# Editing an antibody Fv against a PilZ domain-containing protein

The starting design was an antibody Fv modelled against the strands and N-terminal loop of a PilZ domain-containing protein from Pseudomonadota. Every structure and outcome here came from computation, and none was measured. Residues are numbered sequentially along each chain.

Target: MNTEYRRAKRRKVGYNIEVLDTMTGQVIGKLSNLSETGMLLILGQPLTSDALFQLRFSLPDDAGHTRMVEVGAHELWSDEAAAPGQVWTGFRFIDVAPEDVAFIRGWVDAPGSQYV

Starting design: VH: EVQLVESGGGLVQPGGSLRLSCAASGFTFSKHRMNWVRQAPGKGLEWVGEIKKKFKKYTTHYAESVKGRFTISRDDSKNSLYLQMNSLKTEDTAVYYCAREHNIKKRDFLGLDDNDPWGQGTTVTVSS VL: DIVMTQTPLSLSVTPGQPASISCKSSQSLVDSDGFRYLNWVLQKPGQSPQRLIYEVPNRFSGVPDRFSGSGSGTDFTLKISRVEAEDVGVYYCMQTLNNKTFGQGTKLEIK

Folding the sequences together gives this model.
């Protein structure tokens, strides 16, 4: 059986979703793509490498209402983005409530989504 | 198409110096880490060293067998990677390849899908 | 340095039959990020090396699915489900956890 090597789908974000660091109260950047196991952000400045973060962002639900999601995340890598002064930063989730994992999965799998 | 072309190999005496070049095309060279790998005649592959990109401050690492004698550098404006080899020994006789670093984390998040070929190699012979 | 040991060092296979190559490391190649820092490279006769597998089990683009990498910790395997004539060459495993280290190589021949 080889299913444990499967990668989660990554949905591209087509609209502006800000991501907040809950420990500092600061918006650190914008969501670029999301999967049930991690996310890519675009930041205006670098974060501490290889650090752990508690992050918050909101996604629309099926009814068009906003739902807040909090994740514990490990910063895996960062690199300069195409625009000067912007940094791509990839995160792996290390702590997400089960109901939020299910919600993220539903959002990722929504019909008409574009994937990475 | 990603291409890497090594040059600058030749015959040199022990204790001598030689500078290899690797010309890169088909990708944004400045955004990638680069490696040198060598293969002595009839032997397996041996990693020589790496140089990281500008965002990582061009940090270098070397195999113990070449540390202190070889220096890796790059010129992003010329899409070129270099290997300066000093105090050459007969053990340094090999075909030298340049290769682009593959980073699974970045590729997974960005959805990159490419074929990372190695260069064709340039031959260095260290002999009296 | 992390030592990489391949077995067998030479392998002769009838076309259409499977092949299996073992690679063992002197320390775990699985990092805290969950990635397996073990890769596979093929050098065909008279050619430059080409990449097959990165951070097991991922195949590079254009690599046939008859090639598969598996394993974790210190023990890794490259399998070829049906060997073809074009598969001849020397196969190297390579760790990328700390610097880079190749195995000795396994020469695959058709009999």
């Amino acid at each position: 059986m080889n299913t444990e090597y499967r990668r989660a789908k990554r949905r591209k974000v087509g609209y502006n979703i800000e991501v907040l660091d809950t420990m500092t109260g600061q918006v650190i950047g914008k969501l670029s793509n999301l999967s049930e196991t991690g996310m890519l952000l675009i930041l205006g400045q670098p974060l501490t490498s290889d650090a752990l973060f508690q992050l918050r962002f909101s996604l629309p639900d099926d009814a068009g209402h906003t739902r807040m999601v909090e994740v514990g995340a490990h910063e895996l890598w960062s690199d300069e983005a195409a625009a000067p002064g912007q940094v791509w930063t990839g995160f792996r989730f290390i702590d997400v409530a089960p109901e939020d994992v299910a919600f993220i999965r539903g959002w990722v799998d929504a019909p008409g989504s574009q994937y990475v | 198409e990603v291409q890497l072309v090594e040059s600058g190999g030749g015959l040199v005496q022990p204790g001598g110096s030689l500078r290899l070049s690797c010309a890169a095309s088909g990708f944004t060279f400045s955004k990638h880490r680069m490696n040198w790998v060598r293969q002595a005649p009839g032997k397996g592959l041996e990693w020589v060293g790496e140089i990281k990109k500008k965002f990582k401050k061009y940090t270098t690492h070397y195999a113990e067998s070449v540390k202190g004698r070889f220096t890796i550098s790059r010129d992003d404006s010329k899409n070129s990677l270099y290997l300066q080899m000093n105090s050459l020994k007969t053990e340094d006789t090999a075909v030298y390849y340049c290769a682009r670093e593959h980073n699974i984390k970045k590729r997974d998040f960005l959805g990159l899908d490419d074929n990372d070929p190695w260069g064709q190699g340039t031959t260095v012979t260290v002999s009296s | 340095d992390i030592v990489m040991t391949q077995t067998p060092l030479s392998l002769s296979v009838t076309p259409g039959q499977p092949a299996s190559i073992s690679c063992k490391s002197s320390q775990s190649l699985v990092d805290s990020d969950g990635f397996r820092y073990l890769n596979w490279v093929l050098q065909k006769p008279g050619q430059s090396p080409q990449r097959l597998i990165y951070e097991v089990p991922n195949r590079f683009s254009g690599v046939p699915d008859r090639f598969s990498g598996s394993g974790s910790g210190t023990d890794f395997t490259l399998k070829i489900s049906r060997v073809e004539a074009e598969d001849v060459g020397v196969y190297y495993c390579m760790q990328t956890l700390n610097n880079k280290t190749f195995g000795q190589g396994t020469k695959l021949e058709i009999k």

CDR-H3 sat at the centre, with heavy F109 in a largely hydrophobic patch and heavy K105, K106 and L110 against target W77. Heavy K53 and K106 formed salt bridges with target D79, and heavy D108 with target R7 and R10. The light chain reached target Y5, R7 and R92. Each trial edited the best design so far, called the template.

## Trial 1: heavy K53L

Introduced into the template, heavy K53L produced a large loss in predicted binding. Leucine could not replace this CDR-H2 lysine's salt bridge to target D79, and no reliable pose emerged. The charge pair probably helped anchor the loop, and lysine stayed.

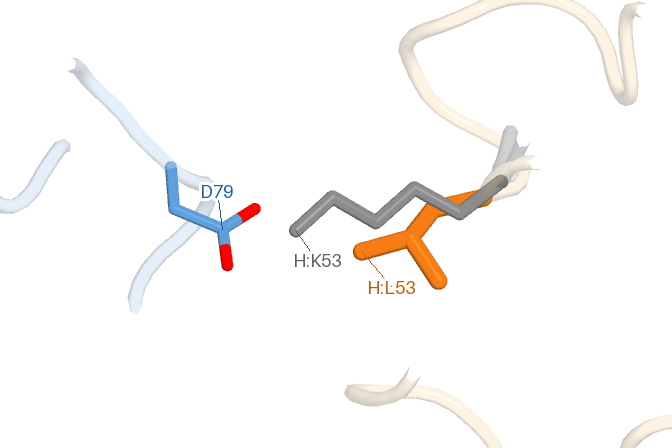
Heavy K53L beside target D79, with the old side chain gray, the new one orange and target residues blue. Each close-up shows one of several predicted models, with close polar atoms joined by dashes; the description keeps to bonds found in a majority of the models.

## Trial 2: heavy F109V

Under heavy F109V, the modelled interaction was strongly disfavoured. Phenylalanine had rested against target R10, M39, L40, L76, W77, G90 and F91, with a backbone hydrogen bond to target N33. Small, branched valine presumably could not cover that surface. The variant had no dependable placement and was dropped.

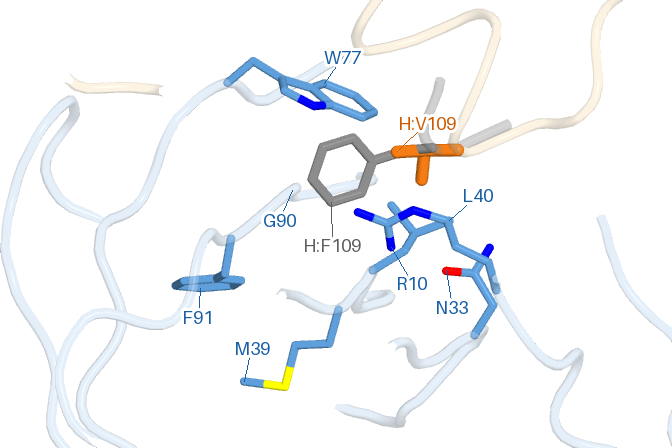
Heavy F109V among target R10, N33, M39, L40, W77, G90 and F91.

## Trial 3: heavy F55R/light D33I

Given heavy F55R/light D33I, expected binding fell far short of the template's. Heavy F55 had covered target S78, D79, E80 and V87, while light D33 only grazed target L76 and R92. Arginine might seem suited to acidic neighbours, but the pose became uncertain. Neither edit could be blamed alone, and neither was kept.

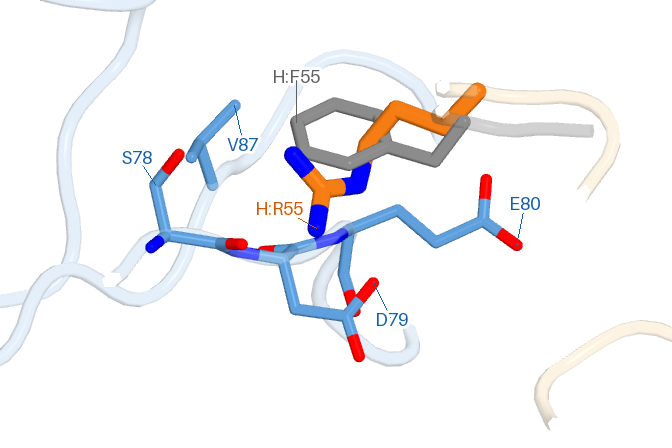
Heavy F55R, overlaid on the template's pose, near target S78, D79, E80 and V87.

## Trial 4: heavy K105I

Heavy K105I brought a steep loss in computed binding. Lysine had lain against target L76 and W77, yet hydrophobic isoleucine gave no convincing complex and was rejected. The long, flexible stem of lysine may have fitted where a shorter, branched side chain could not.

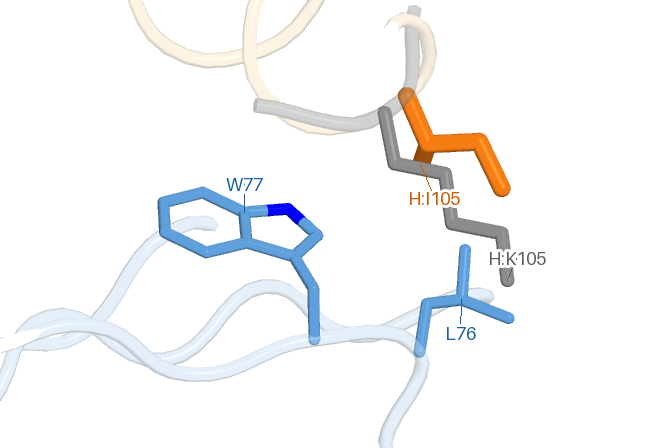
Heavy K105I beside target L76 and W77.

## Trial 5: heavy L110K

With heavy L110K, the interaction was predicted to be heavily disfavoured. Leucine had contacted target W77 and W88, and burying a charge against those rings was probably costly. The variant could not be placed reliably, so leucine remained.

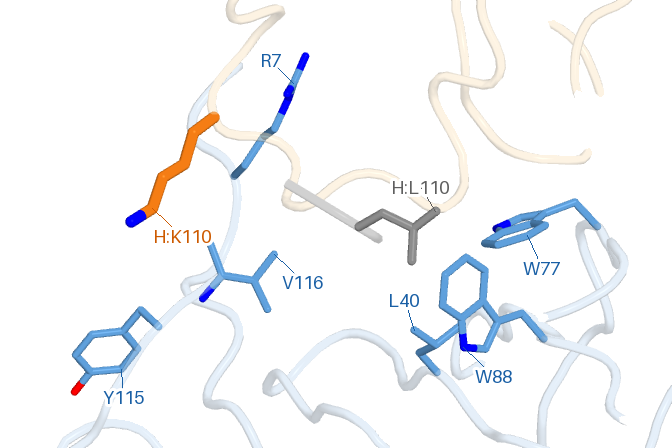
Heavy L110K, overlaid on the template's pose, with target residues including L40, W77 and W88.

## Trial 6: heavy K106W

Given heavy K106W, the variant was expected to bind about as well as the template. Tryptophan preserved the contact with target W77 and exchanged the salt bridge to target D79 for packing and a hydrogen bond. Heavy D108 also gained a backbone hydrogen bond to target R7. These contacts apparently offset the lost charge pair, but the template kept lysine.

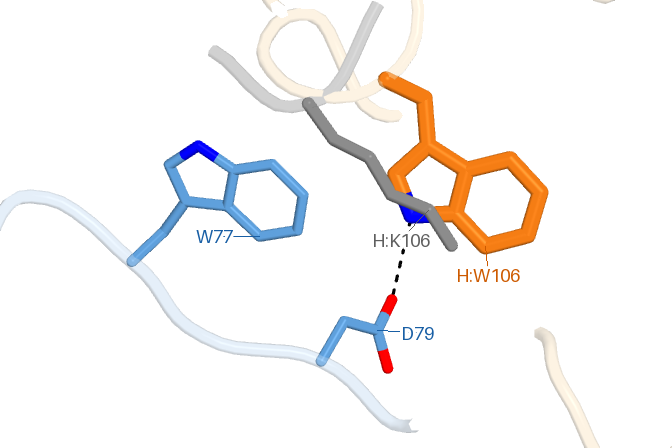
Heavy K106W beside target W77 and D79.

## Trial 7: heavy K56H

Introduced into the template, heavy K56H produced a large gain in predicted binding. Lysine had merely brushed target S78, whereas histidine hydrogen-bonded to its backbone and lay against target D79. Elsewhere, heavy K53 added a salt bridge to target E80, while heavy K106 and L110 gained packing on target D79 and L40, respectively. The compact polar ring seemed to seat CDR-H2 better along the strand, and it was carried forward.

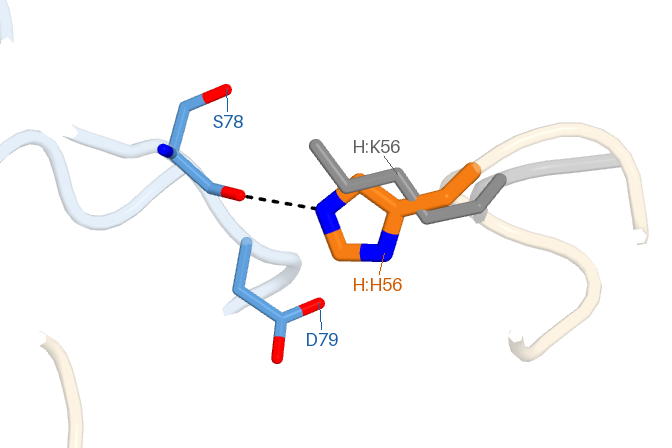
Heavy K56H beside target S78 and D79.

## Trial 8: light S32V/G34L

Under light S32V/G34L, the computed interaction was strongly disfavoured. Light S32 had made a backbone hydrogen bond to target R92, which light G34 skimmed. Added hydrophobic bulk may have disturbed CDR-L1, though no trustworthy pose showed how, or which edit mattered. Both were discarded.

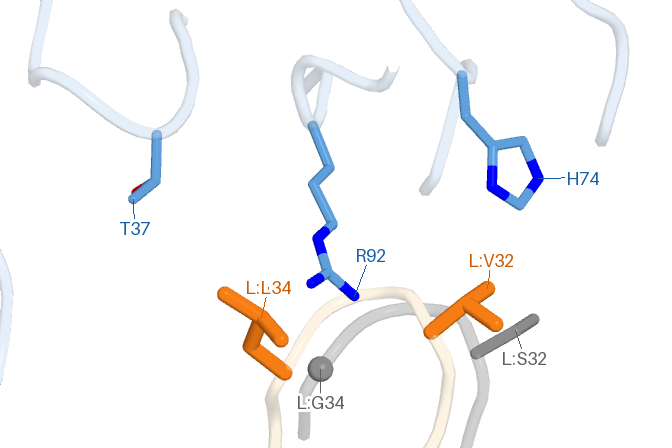
Light S32V/G34L, overlaid on the template's pose, near target T37, H74 and R92.

## Trial 9: heavy F109L

Given heavy F109L, expected binding fell well below the template's. Leucine, like valine, yielded no credible pose, so phenylalanine stayed. Hydrophobicity alone seemed insufficient for the patch around target M39, W77 and F91, which probably needed a broad, flat ring.

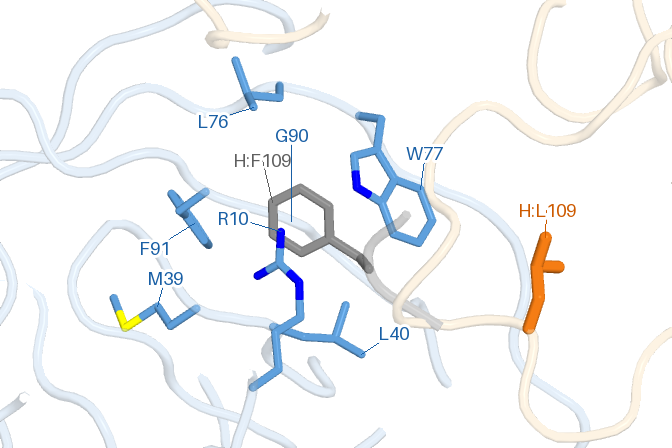
Heavy F109L, overlaid on the template's pose, with target residues including M39, L40, W77 and F91.

## Trial 10: light G34D

Light G34D produced a gain in modelled binding and joined the template. Like glycine, aspartate made only marginal contact with target R92, so the contacts did not explain the gain. Longer-range attraction to that arginine was one possibility.

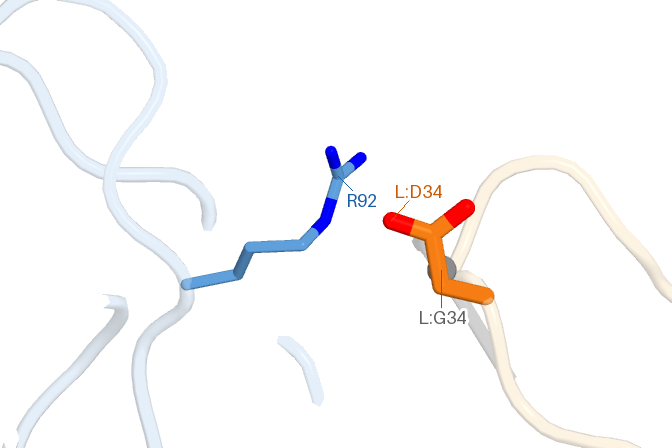
Light G34D near target R92.

## Trial 11: light D34W

With light D34W, the predicted interaction was sharply disfavoured. Tryptophan reached target T37 and F93 as well as R92, but touched each only faintly. It apparently gave up a useful charge without finding firm packing for its bulk. Aspartate was retained.

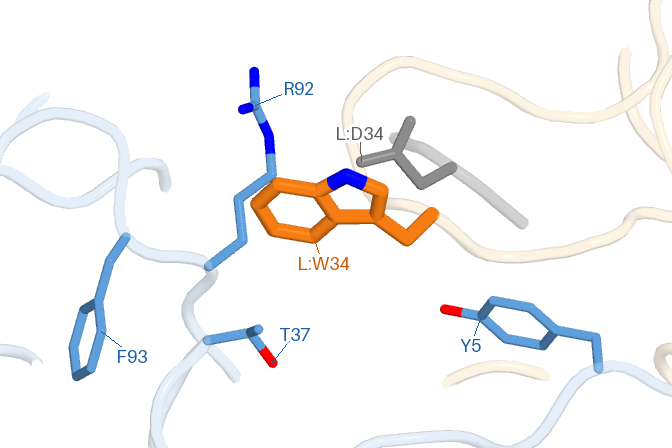
Light D34W near target Y5, T37, R92 and F93.

## Trial 12: heavy K105R/light S32G

Given heavy K105R/light S32G, the variant was expected to bind far less well than the template. Heavy R105 contacted target W77 but lacked lysine's contact with target L76. Light G32 lost the backbone hydrogen bond to target R92, and the binder shifted position. Either edit could have been responsible, and neither was adopted.

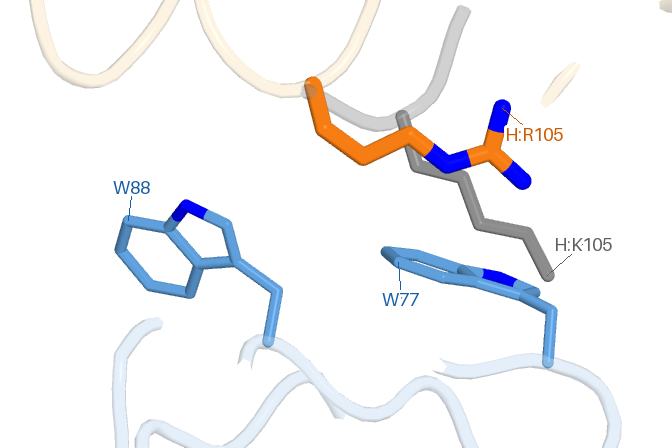
Heavy K105R near target W77 and W88, with the template overlaid on the variant's pose.

## Trial 13: heavy F55W/L110F

Introduced together, heavy F55W/L110F produced a large loss in computed binding. Heavy F55 had lain over target S78 to E80 and V87, and heavy L110 against target L40 and W88. Larger side chains may have crowded either site, but the pose was too uncertain to tell. The template was unchanged.

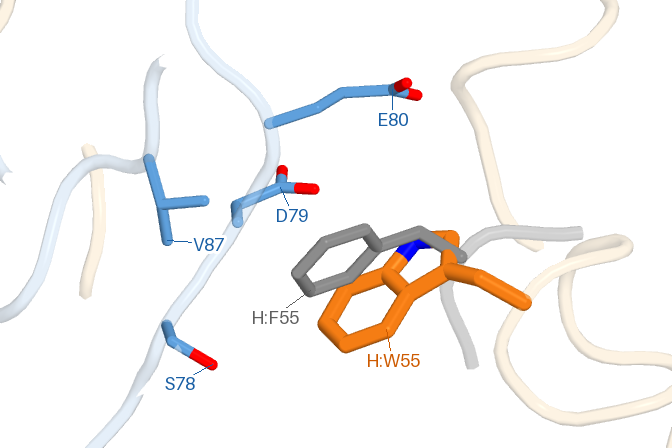
Heavy F55W, overlaid on the template's pose, near target S78, D79, E80 and V87.

## Trial 14: heavy R33W/light P57S

Under heavy R33W/light P57S, the modelled interaction was favoured, and both edits were kept. Heavy position 33 had no persistent target contact before or after. Light P57 had by then rested on target T3, a contact serine gave up, and light R36 now approached the like-charged target R7. These contacts did not account for the gain, and neither edit could be credited alone.

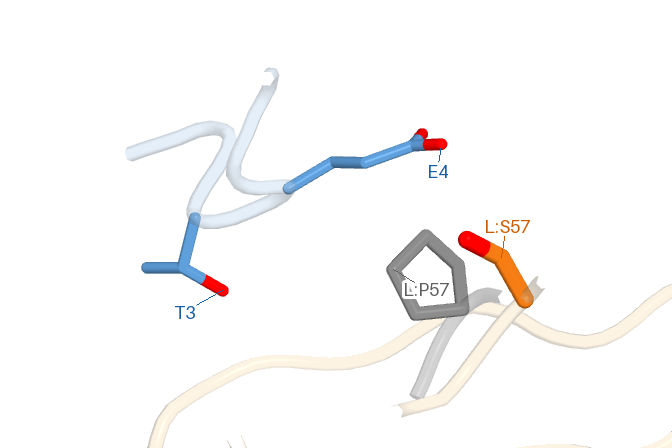
Light P57S near target T3 and E4.

## Trial 15: heavy F109Y

Given heavy F109Y, expected binding roughly equalled the template's. Tyrosine kept most of phenylalanine's contacts, losing target L76 but adding a hydrogen bond to the backbone of target F91. This supported the inference that the aromatic ring was what mattered. Phenylalanine remained in the template.

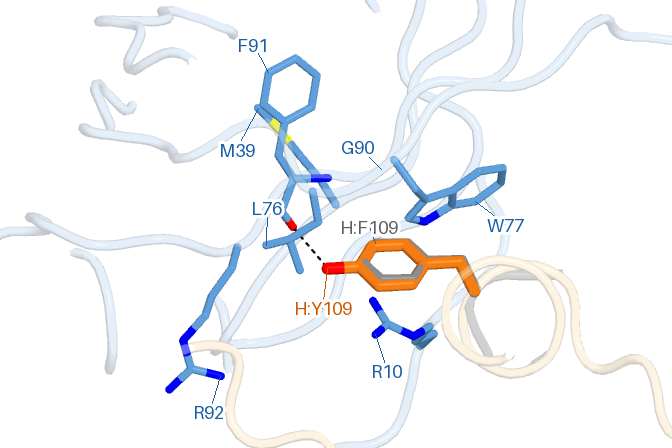
Heavy F109Y among target R10, M39, L76, W77, G90, F91 and R92.

## The final design: heavy R33W/K56H and light G34D/P57S

The best design came from trial 14 and ranked far above the start in predicted binding, with a confidently modelled interface.

Final design: VH: EVQLVESGGGLVQPGGSLRLSCAASGFTFSKHWMNWVRQAPGKGLEWVGEIKKKFHKYTTHYAESVKGRFTISRDDSKNSLYLQMNSLKTEDTAVYYCAREHNIKKRDFLGLDDNDPWGQGTTVTVSS VL: DIVMTQTPLSLSVTPGQPASISCKSSQSLVDSDDFRYLNWVLQKPGQSPQRLIYEVSNRFSGVPDRFSGSGSGTDFTLKISRVEAEDVGVYYCMQTLNNKTFGQGTKLEIK

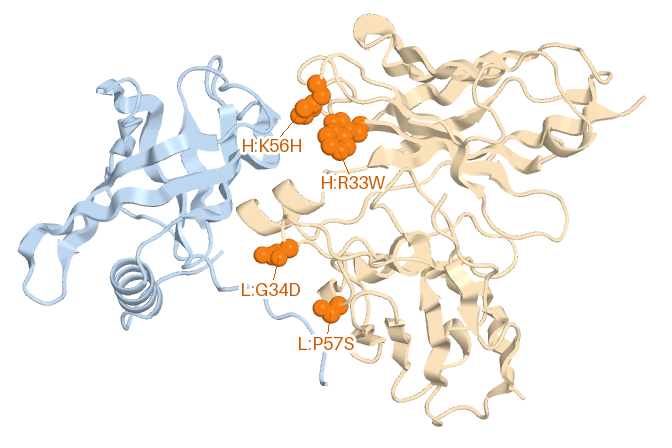
The final complex, with the target pale blue, the binder pale orange and side chains differing from the start as orange spheres.

## What this target wanted from a binder

The predictions favoured an aromatic ring, phenylalanine or tyrosine, at heavy 109 over the patch around target M39, W77 and F91. Around it, they favoured heavy L110 against target L40 and W88, heavy K105 along target W77, and heavy F55 over target S78 to E80, although heavy F55 was only varied alongside other edits.

The acidic target pair D79 and E80 was best met by heavy K31, K53 and K106, with tryptophan tolerated at heavy 106. Histidine at heavy 56, bonded to the backbone of target S78, gave the clearest predicted gain. The basic side suited acidic partners: heavy D108 for target R7 and R10, and light E55 for target R7. Aspartate was also preferred at light 34, where it made a backbone hydrogen bond to target R7 in the final model.

The predictions argued against replacing the charge at heavy 53 with leucine, putting isoleucine at heavy 105, shrinking heavy 109 to an aliphatic residue, placing lysine at heavy 110, or adding hydrophobic bulk at light 34.